# Minibinder design against a Sporichthya antibiotic biosynthesis monooxygenase

The target is an antibiotic biosynthesis monooxygenase from Sporichthya.

Target sequence: MAVTEKAELQVAEDKADEFEDVLTKAADLVLVPGGCRSLQVGRGIERPNVFLLTVSWDSVEHHNTWRETPAFAEFVGLIKEYLTGPTGMEHFGPLLDR

Starting minibinder sequence: GERDRAILYGFKDEFEALVKEALKRPGVDRESVGIFMRLFKAYFSQSLKRVEAGAALTKAEAEDLSNVIRLFDRKFGKNQ

Modelled complex:
């Protein structure tokens, strides 16, 4: 069953513009593993220091496998020093796609 | 085996040729190129270590290397 992964990435306000550049360069790493259908990256309007990753995976299993890959390690290595709090990672099953 | 090693070095040669071409362009985002170079090295080294220890190169390993190359080419290739 396909799943949508949501992750919120919070950074310091004075680092947000820098992080936008870093994140857009790192985002392609999410596309390397098998089973990634799509990736969307957004920056908060109300909270400009919060960024949203939305990833569509073929299954929860594909997501779990991604976390064990070198691509994940590189991705984390590029972004971890910017994060000011825990990422709220959640998965959602599909209900409606218009 | 020898065939598996040849396949791995084929991927390496392909990737290095793409990197060389990308770096010829003035203004190329060298930081992003560097990210892909580290990424390829990580996947390549992981598979090479297994193959040199006697394991067969798996379809998943070949696919991962191919995906790194494909994504690099999409981002930095002639059509970009």
């Amino acid at each position: 069953m396909a799943v949508t992964e949501k992750a919120e990435l919070q950074v310091a306000e004075d680092k947000a513009d820098e992080f936008e550049d870093v994140l857009t360069k790192a985002a392609d790493l999410v596309l390397v593993p098998g089973g990634c259908r799509s990736l969307q990256v957004g920056r908060g309007i109300e909270r400009p220091n919060v960024f949203l990753l939305t990833v569509s995976w073929d299954s929860v299993e594909h997501h779990n496998t991604w976390r064990e890959t070198p691509a994940f390690a590189e991705f984390v290595g590029l972004i971890k020093e910017y994060l000011t709090g825990p990422t709220g990672m959640e998965h959602f099953g599909p209900l409606l796609d218009r | 085996g020898e065939r598996d090693r040849a396949i791995l070095y084929g991927f390496k040669d392909e990737f290095e040729a793409l990197v060389k071409e990308a770096l010829k362009r003035p203004g190329v985002d060298r930081e992003s190129v560097g990210i892909f170079m580290r990424l390829f090295k990580a996947y390549f080294s992981q598979s090479l270590k297994r193959v040199e220890a006697g394991a067969a190169l798996t379809k998943a390993e070949a696919e991962d290397l191919s995906n790194v190359i494909r994504l690099f080419d999409r981002k930095f290739g002639k059509n970009q």

Binding has not been measured, and every structure and outcome described here is a computational prediction.

## 1. Glu31Tyr

The first candidate carries Glu31Tyr in binder helix 2, and its predicted affinity is higher than the starting design's. Glu31 forms a salt bridge with target Lys25 but also lies near the negatively charged target Asp21. Tyrosine gives up the bridge and rests against Lys25, so relief of charge repulsion may contribute. This candidate becomes the current lead.

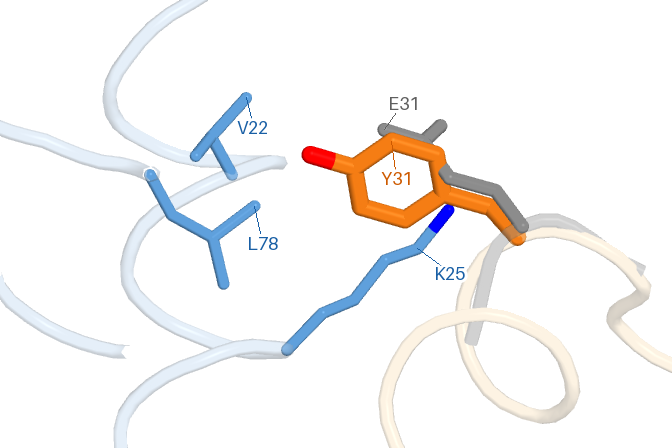
Binder Glu31Tyr, with the old side chain in gray, the new one in orange, and target Val22, Lys25 and Leu78 in blue. In every panel, a dashed line is a polar contact in that particular model; the description keeps to bonds found in a majority of the models.

## 2. Tyr43Lys

Tyr43Lys, further along helix 2, makes predicted affinity far lower than in the current lead. The tyrosine lies against target Val32, Pro70 and Ala71 and hydrogen-bonds to the Ala71 backbone. With lysine, the binder cannot be placed reliably on the target. A flexible, charged chain is probably a poor substitute for a ring on this nonpolar patch.

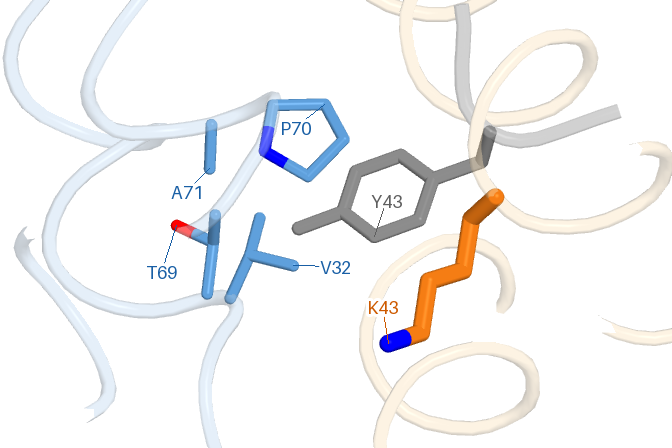
Binder Tyr43Lys beside target Val32, Thr69, Pro70 and Ala71.

## 3. Ala42Val

Predicted affinity is lower with Ala42Val in helix 2, so alanine stays. Either side chain touches target Pro70, and binder Leu39 now reaches that proline too. The contacts do not explain the decline, although valine's weaker preference for helices could play a part.

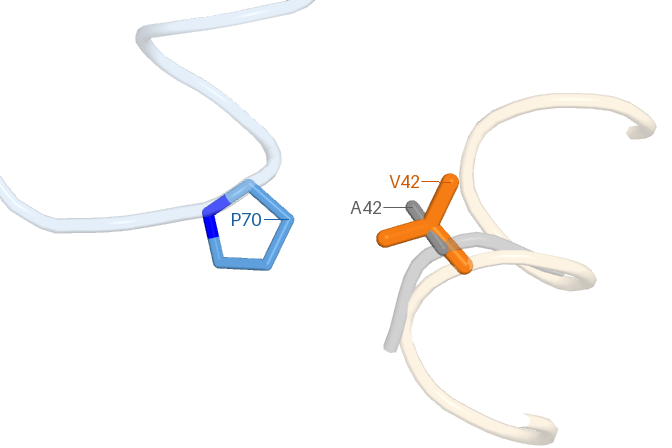
Binder Ala42Val next to target Pro70.

## 4. Tyr31Glu + Leu39Ile

The helix 2 pair Tyr31Glu + Leu39Ile gives higher predicted affinity and becomes the current lead. The restored Glu31 regains its salt bridge with target Lys25. Ile39 keeps leucine's contact with target Leu29 but touches Glu74 in place of Ala71, while binder Tyr43 loses its hydrogen bond to the Ala71 backbone.

This candidate differs from the starting design only by Leu39Ile, so isoleucine is an improvement in that background, perhaps through a better-fitting shape. The separate effect of restoring glutamate alongside it is unknown.

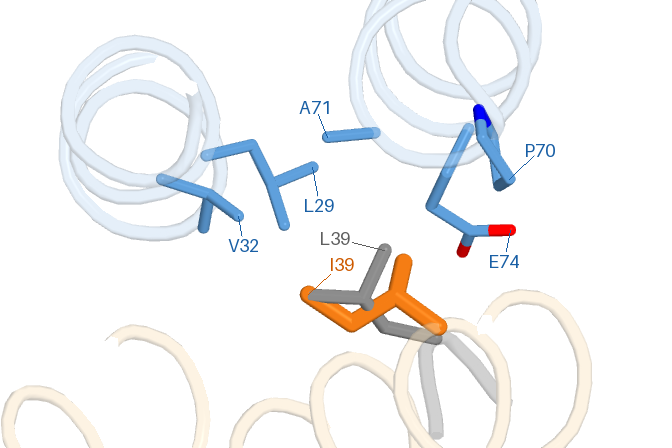
Binder Leu39Ile among target Leu29, Val32, Pro70, Ala71 and Glu74.

## 5. Tyr43Ile

With Tyr43Ile in helix 2, predicted affinity is much lower than in the current lead. Isoleucine holds on to target Pro70 but misses Val32 and Ala71. New contacts from binder Phe36 to target Asp28, and from binder Ile39 to Pro70 and Ala71, do not compensate. Hydrophobicity alone seems insufficient without the reach of the ring.

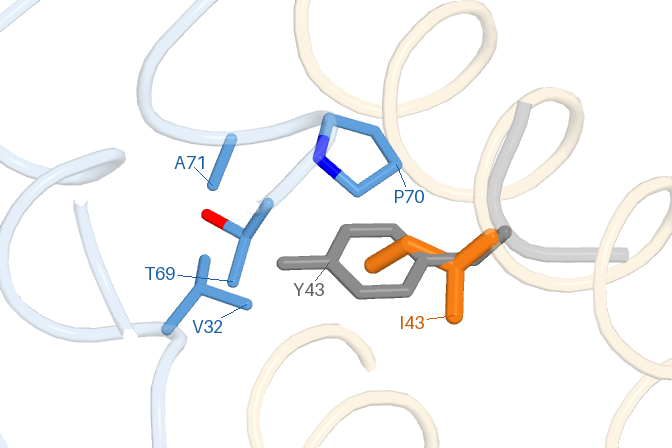
Binder Tyr43Ile with target Val32, Thr69, Pro70 and Ala71.

## 6. Tyr43Lys

Tyr43Lys is now made in the lead containing Ile39, and predicted affinity is again far lower. No dependable binding arrangement emerges. In this lead, Tyr43 covers target Val32, Pro70 and Ala71 without the backbone hydrogen bond, which suggests that its value lies mainly in packing.

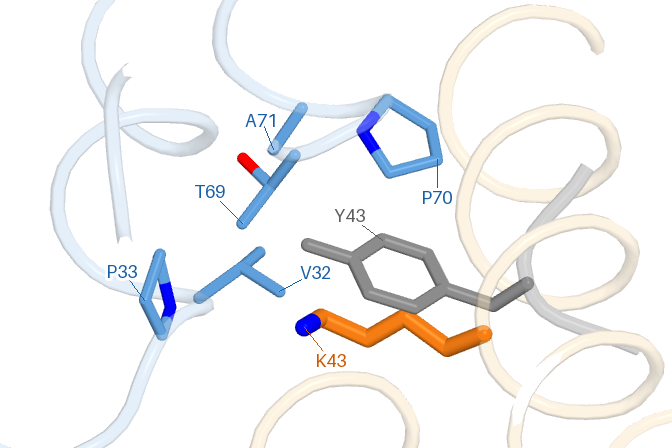
Binder Tyr43Lys near target Val32, Pro33, Thr69, Pro70 and Ala71.

## 7. Lys75Asn

Lys75Asn in helix 3 leaves predicted affinity essentially unchanged. The lysine's salt bridge to target Asp28 gives way to a hydrogen bond from asparagine, and binder Arg74 forms its own bridge to Asp28. That neighbor may make up for the missing charge. The current lead retains Lys75.

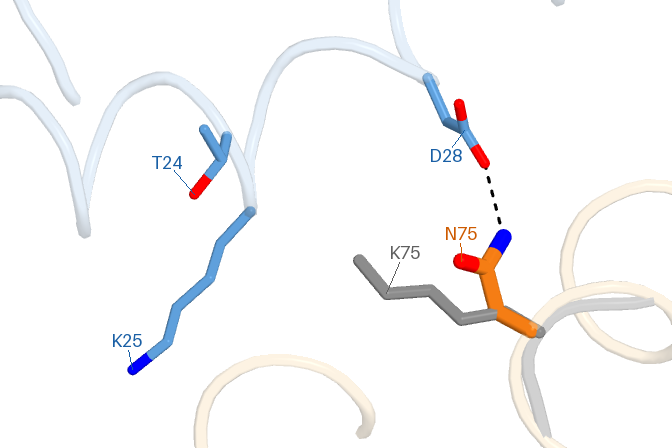
Binder Lys75Asn alongside target Thr24, Lys25 and Asp28.

## 8. Leu71Arg

The helix 3 replacement Leu71Arg has much lower predicted affinity. Like leucine, arginine contacts target Leu31 and Val32, and it adds a hydrogen bond to the Leu31 backbone. Binder Phe36 and Lys75 also settle against target Asp28. These contacts offer no clear cause, but holding a charge against nonpolar side chains may cost more than the hydrogen bond returns.

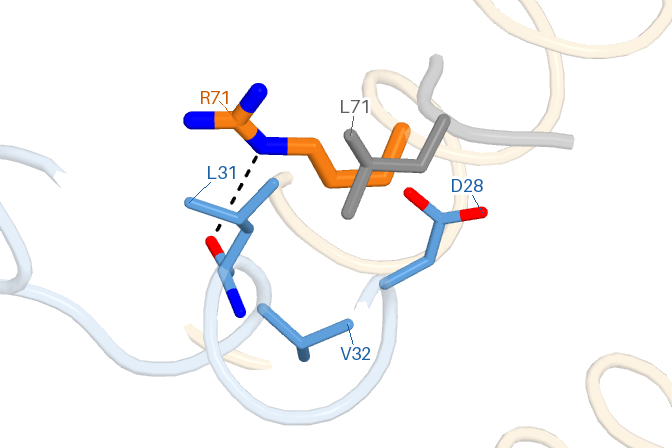
Binder Leu71Arg beside target Asp28, Leu31 and Val32.

## 9. Ile39Trp + Leu71Tyr

Combining Ile39Trp + Leu71Tyr, in helices 2 and 3, sends predicted affinity far lower. In the current lead, Ile39 meets target Leu29 and Glu74, and Leu71 meets target Leu31 and Val32. The candidate's placement is too uncertain to assign contacts. The larger rings may crowd the interface, but neither replacement can be blamed individually.

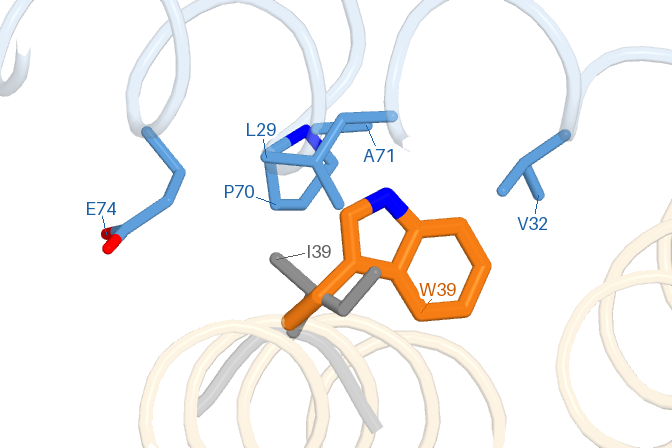
Binder Ile39Trp among target Leu29, Val32, Pro70, Ala71 and Glu74.

## 10. Phe36Trp

Phe36Trp in helix 2 yields higher predicted affinity. Phenylalanine only grazes target Asp28, whereas tryptophan lies against Asp28, Leu29 and Val32. Its larger ring system appears to fill space along this target helix that phenylalanine leaves open. The candidate becomes the current lead, carrying both Trp36 and Ile39.

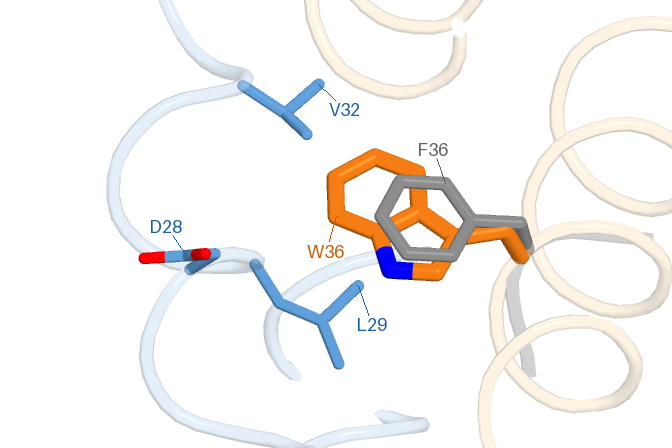
Binder Phe36Trp with target Asp28, Leu29 and Val32.

## 11. Ile35Leu + Arg38Tyr

Predicted affinity is lower for Ile35Leu + Arg38Tyr, both in helix 2. Ile35 touches target Lys25, Leu29, Glu74 and Leu78, while leucine retains only Glu74 and Leu78. Tyr38 still leans on Glu74 but cannot reproduce arginine's salt bridge to it. The bridge from binder Glu31 to Lys25 also disappears. Any of these losses could matter, and neither replacement is kept.

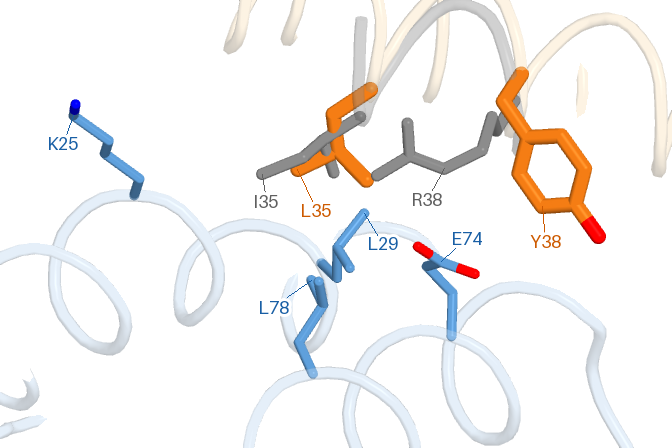
Binder Ile35Leu + Arg38Tyr near target Lys25, Leu29, Glu74 and Leu78.

## 12. Arg38Gln

The single helix 2 replacement Arg38Gln makes predicted affinity much lower. Arginine both lies along target Glu74 and pairs with its charge, while the shorter, neutral glutamine hardly reaches it. Binder Ile35 also loses touch with target Leu29. Polarity apparently cannot stand in for arginine's length and positive charge.

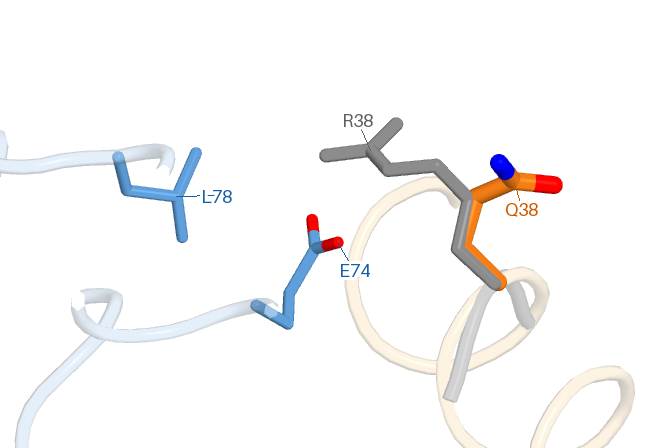
Binder Arg38Gln beside target Glu74 and Leu78.

## 13. Gln46Tyr

A candidate with Gln46Tyr in helix 2 has lower predicted affinity than the current lead. Glutamine just brushes target Pro70, and tyrosine finds no consistent partner. Binder Arg38 also loses its packing against target Glu74, so the cost of this peripheral replacement may be indirect.

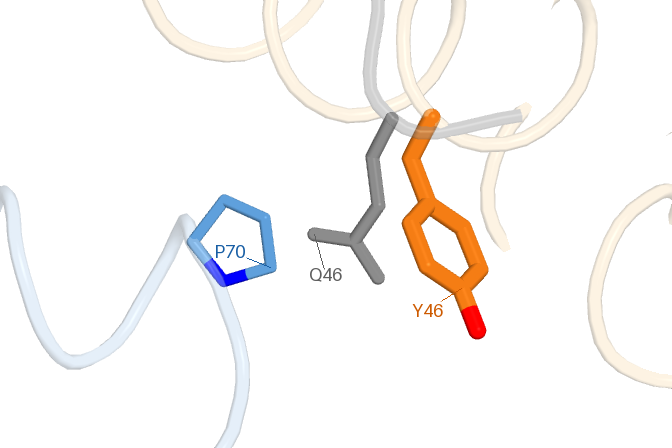
Binder Gln46Tyr with target Pro70.

## 14. Ile35Glu

Ile35Glu in helix 2 results in far lower predicted affinity. Isoleucine's packing against target Lys25, Leu29, Glu74 and Leu78 is lost, and the new carboxylate sits near the like charge of Glu74. Binder Glu31 loses its salt bridge to Lys25, and binder Arg38 its packing against Glu74.

Binder Tyr43 recovers its hydrogen bond to the target Ala71 backbone, and binder Lys75 gains packing against target Asp28. Repulsion and the missing hydrophobic contacts probably outweigh these gains.

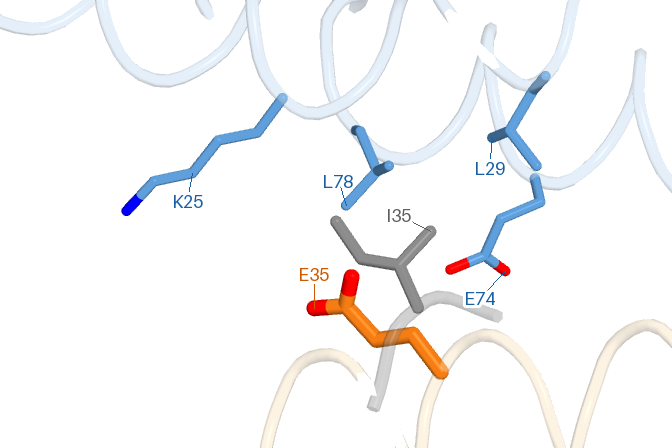
Binder Ile35Glu among target Lys25, Leu29, Glu74 and Leu78.

## 15. Arg38Leu

Predicted affinity is much lower with Arg38Leu in helix 2. Leucine makes only marginal contact with target Glu74 and cannot form arginine's salt bridge, and binder Ala42 comes away from target Pro70. A short nonpolar side chain seems ill matched to this acidic partner.

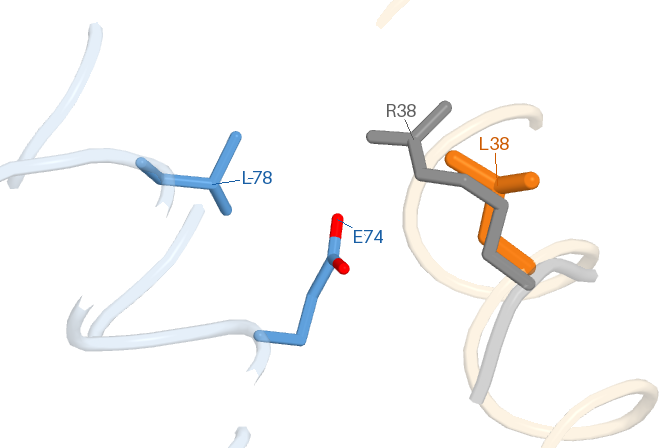
Binder Arg38Leu near target Glu74 and Leu78.

## 16. Tyr43Met

Tyr43Met in helix 2 leaves predicted affinity far lower. Methionine preserves the contacts with target Val32 and Pro70 but not Ala71, which binder Ile39 now touches. Taken with the lysine and isoleucine candidates, this suggests that the patch favors a broad, rigid ring that spans it.

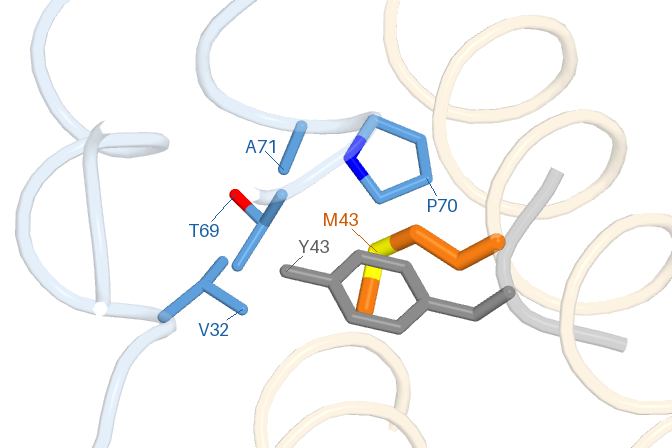
Binder Tyr43Met alongside target Val32, Thr69, Pro70 and Ala71.

## 17. Arg38Met

With Arg38Met in helix 2, predicted affinity is much lower, and the current lead stands. Methionine maintains packing against target Glu74, but the salt bridge is gone. Every replacement tried here removes that bridge, which points to arginine's charge as the likely key feature.

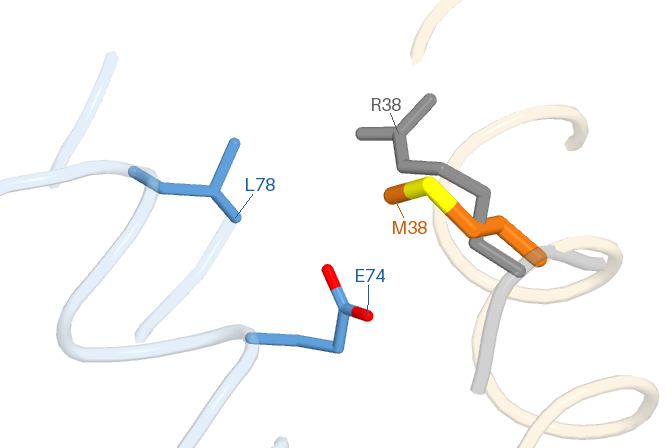
Binder Arg38Met with target Glu74 and Leu78.

## The resulting design and what the target favors

The best design overall is candidate 10, which differs from the start by Phe36Trp + Leu39Ile and has far higher predicted affinity. Its interface is modelled with confidence.

Final sequence: GERDRAILYGFKDEFEALVKEALKRPGVDRESVGIWMRIFKAYFSQSLKRVEAGAALTKAEAEDLSNVIRLFDRKFGKNQ

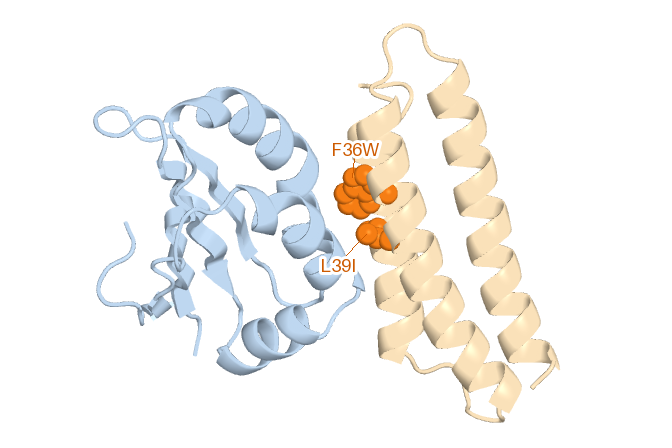
The whole final complex, with the target in pale blue, the binder in pale orange, and the changed side chains Trp36 and Ile39 as orange spheres.

The predictions favor a closely fitted hydrophobic face on binder helix 2. Isoleucines at positions 35 and 39 reach between target Leu29 and Glu74, and tryptophan at 36 covers target Asp28, Leu29 and Val32. Tyrosine at 43 spans target Val32, Pro70 and Ala71, with a small alanine beside it at 42. From binder helix 3, Val68 and Leu71 add nonpolar contact around target Val32, and Asn67 hydrogen-bonds to its backbone, though positions 67 and 68 are untested.

Among the charged binder residues, Arg38 has the strongest support, as the partner of target Glu74. The salt bridges from binder Glu31 to target Lys25 and from binder Lys75 to target Asp28 appear more replaceable.

The predictions disfavor glutamate at binder position 35, lysine or aliphatic side chains at 43, arginine at 71, and neutral residues at 38. Extra bulk helps at position 36, where it reaches more of the target, but not as Val42, Tyr46 or Trp39 paired with Tyr71.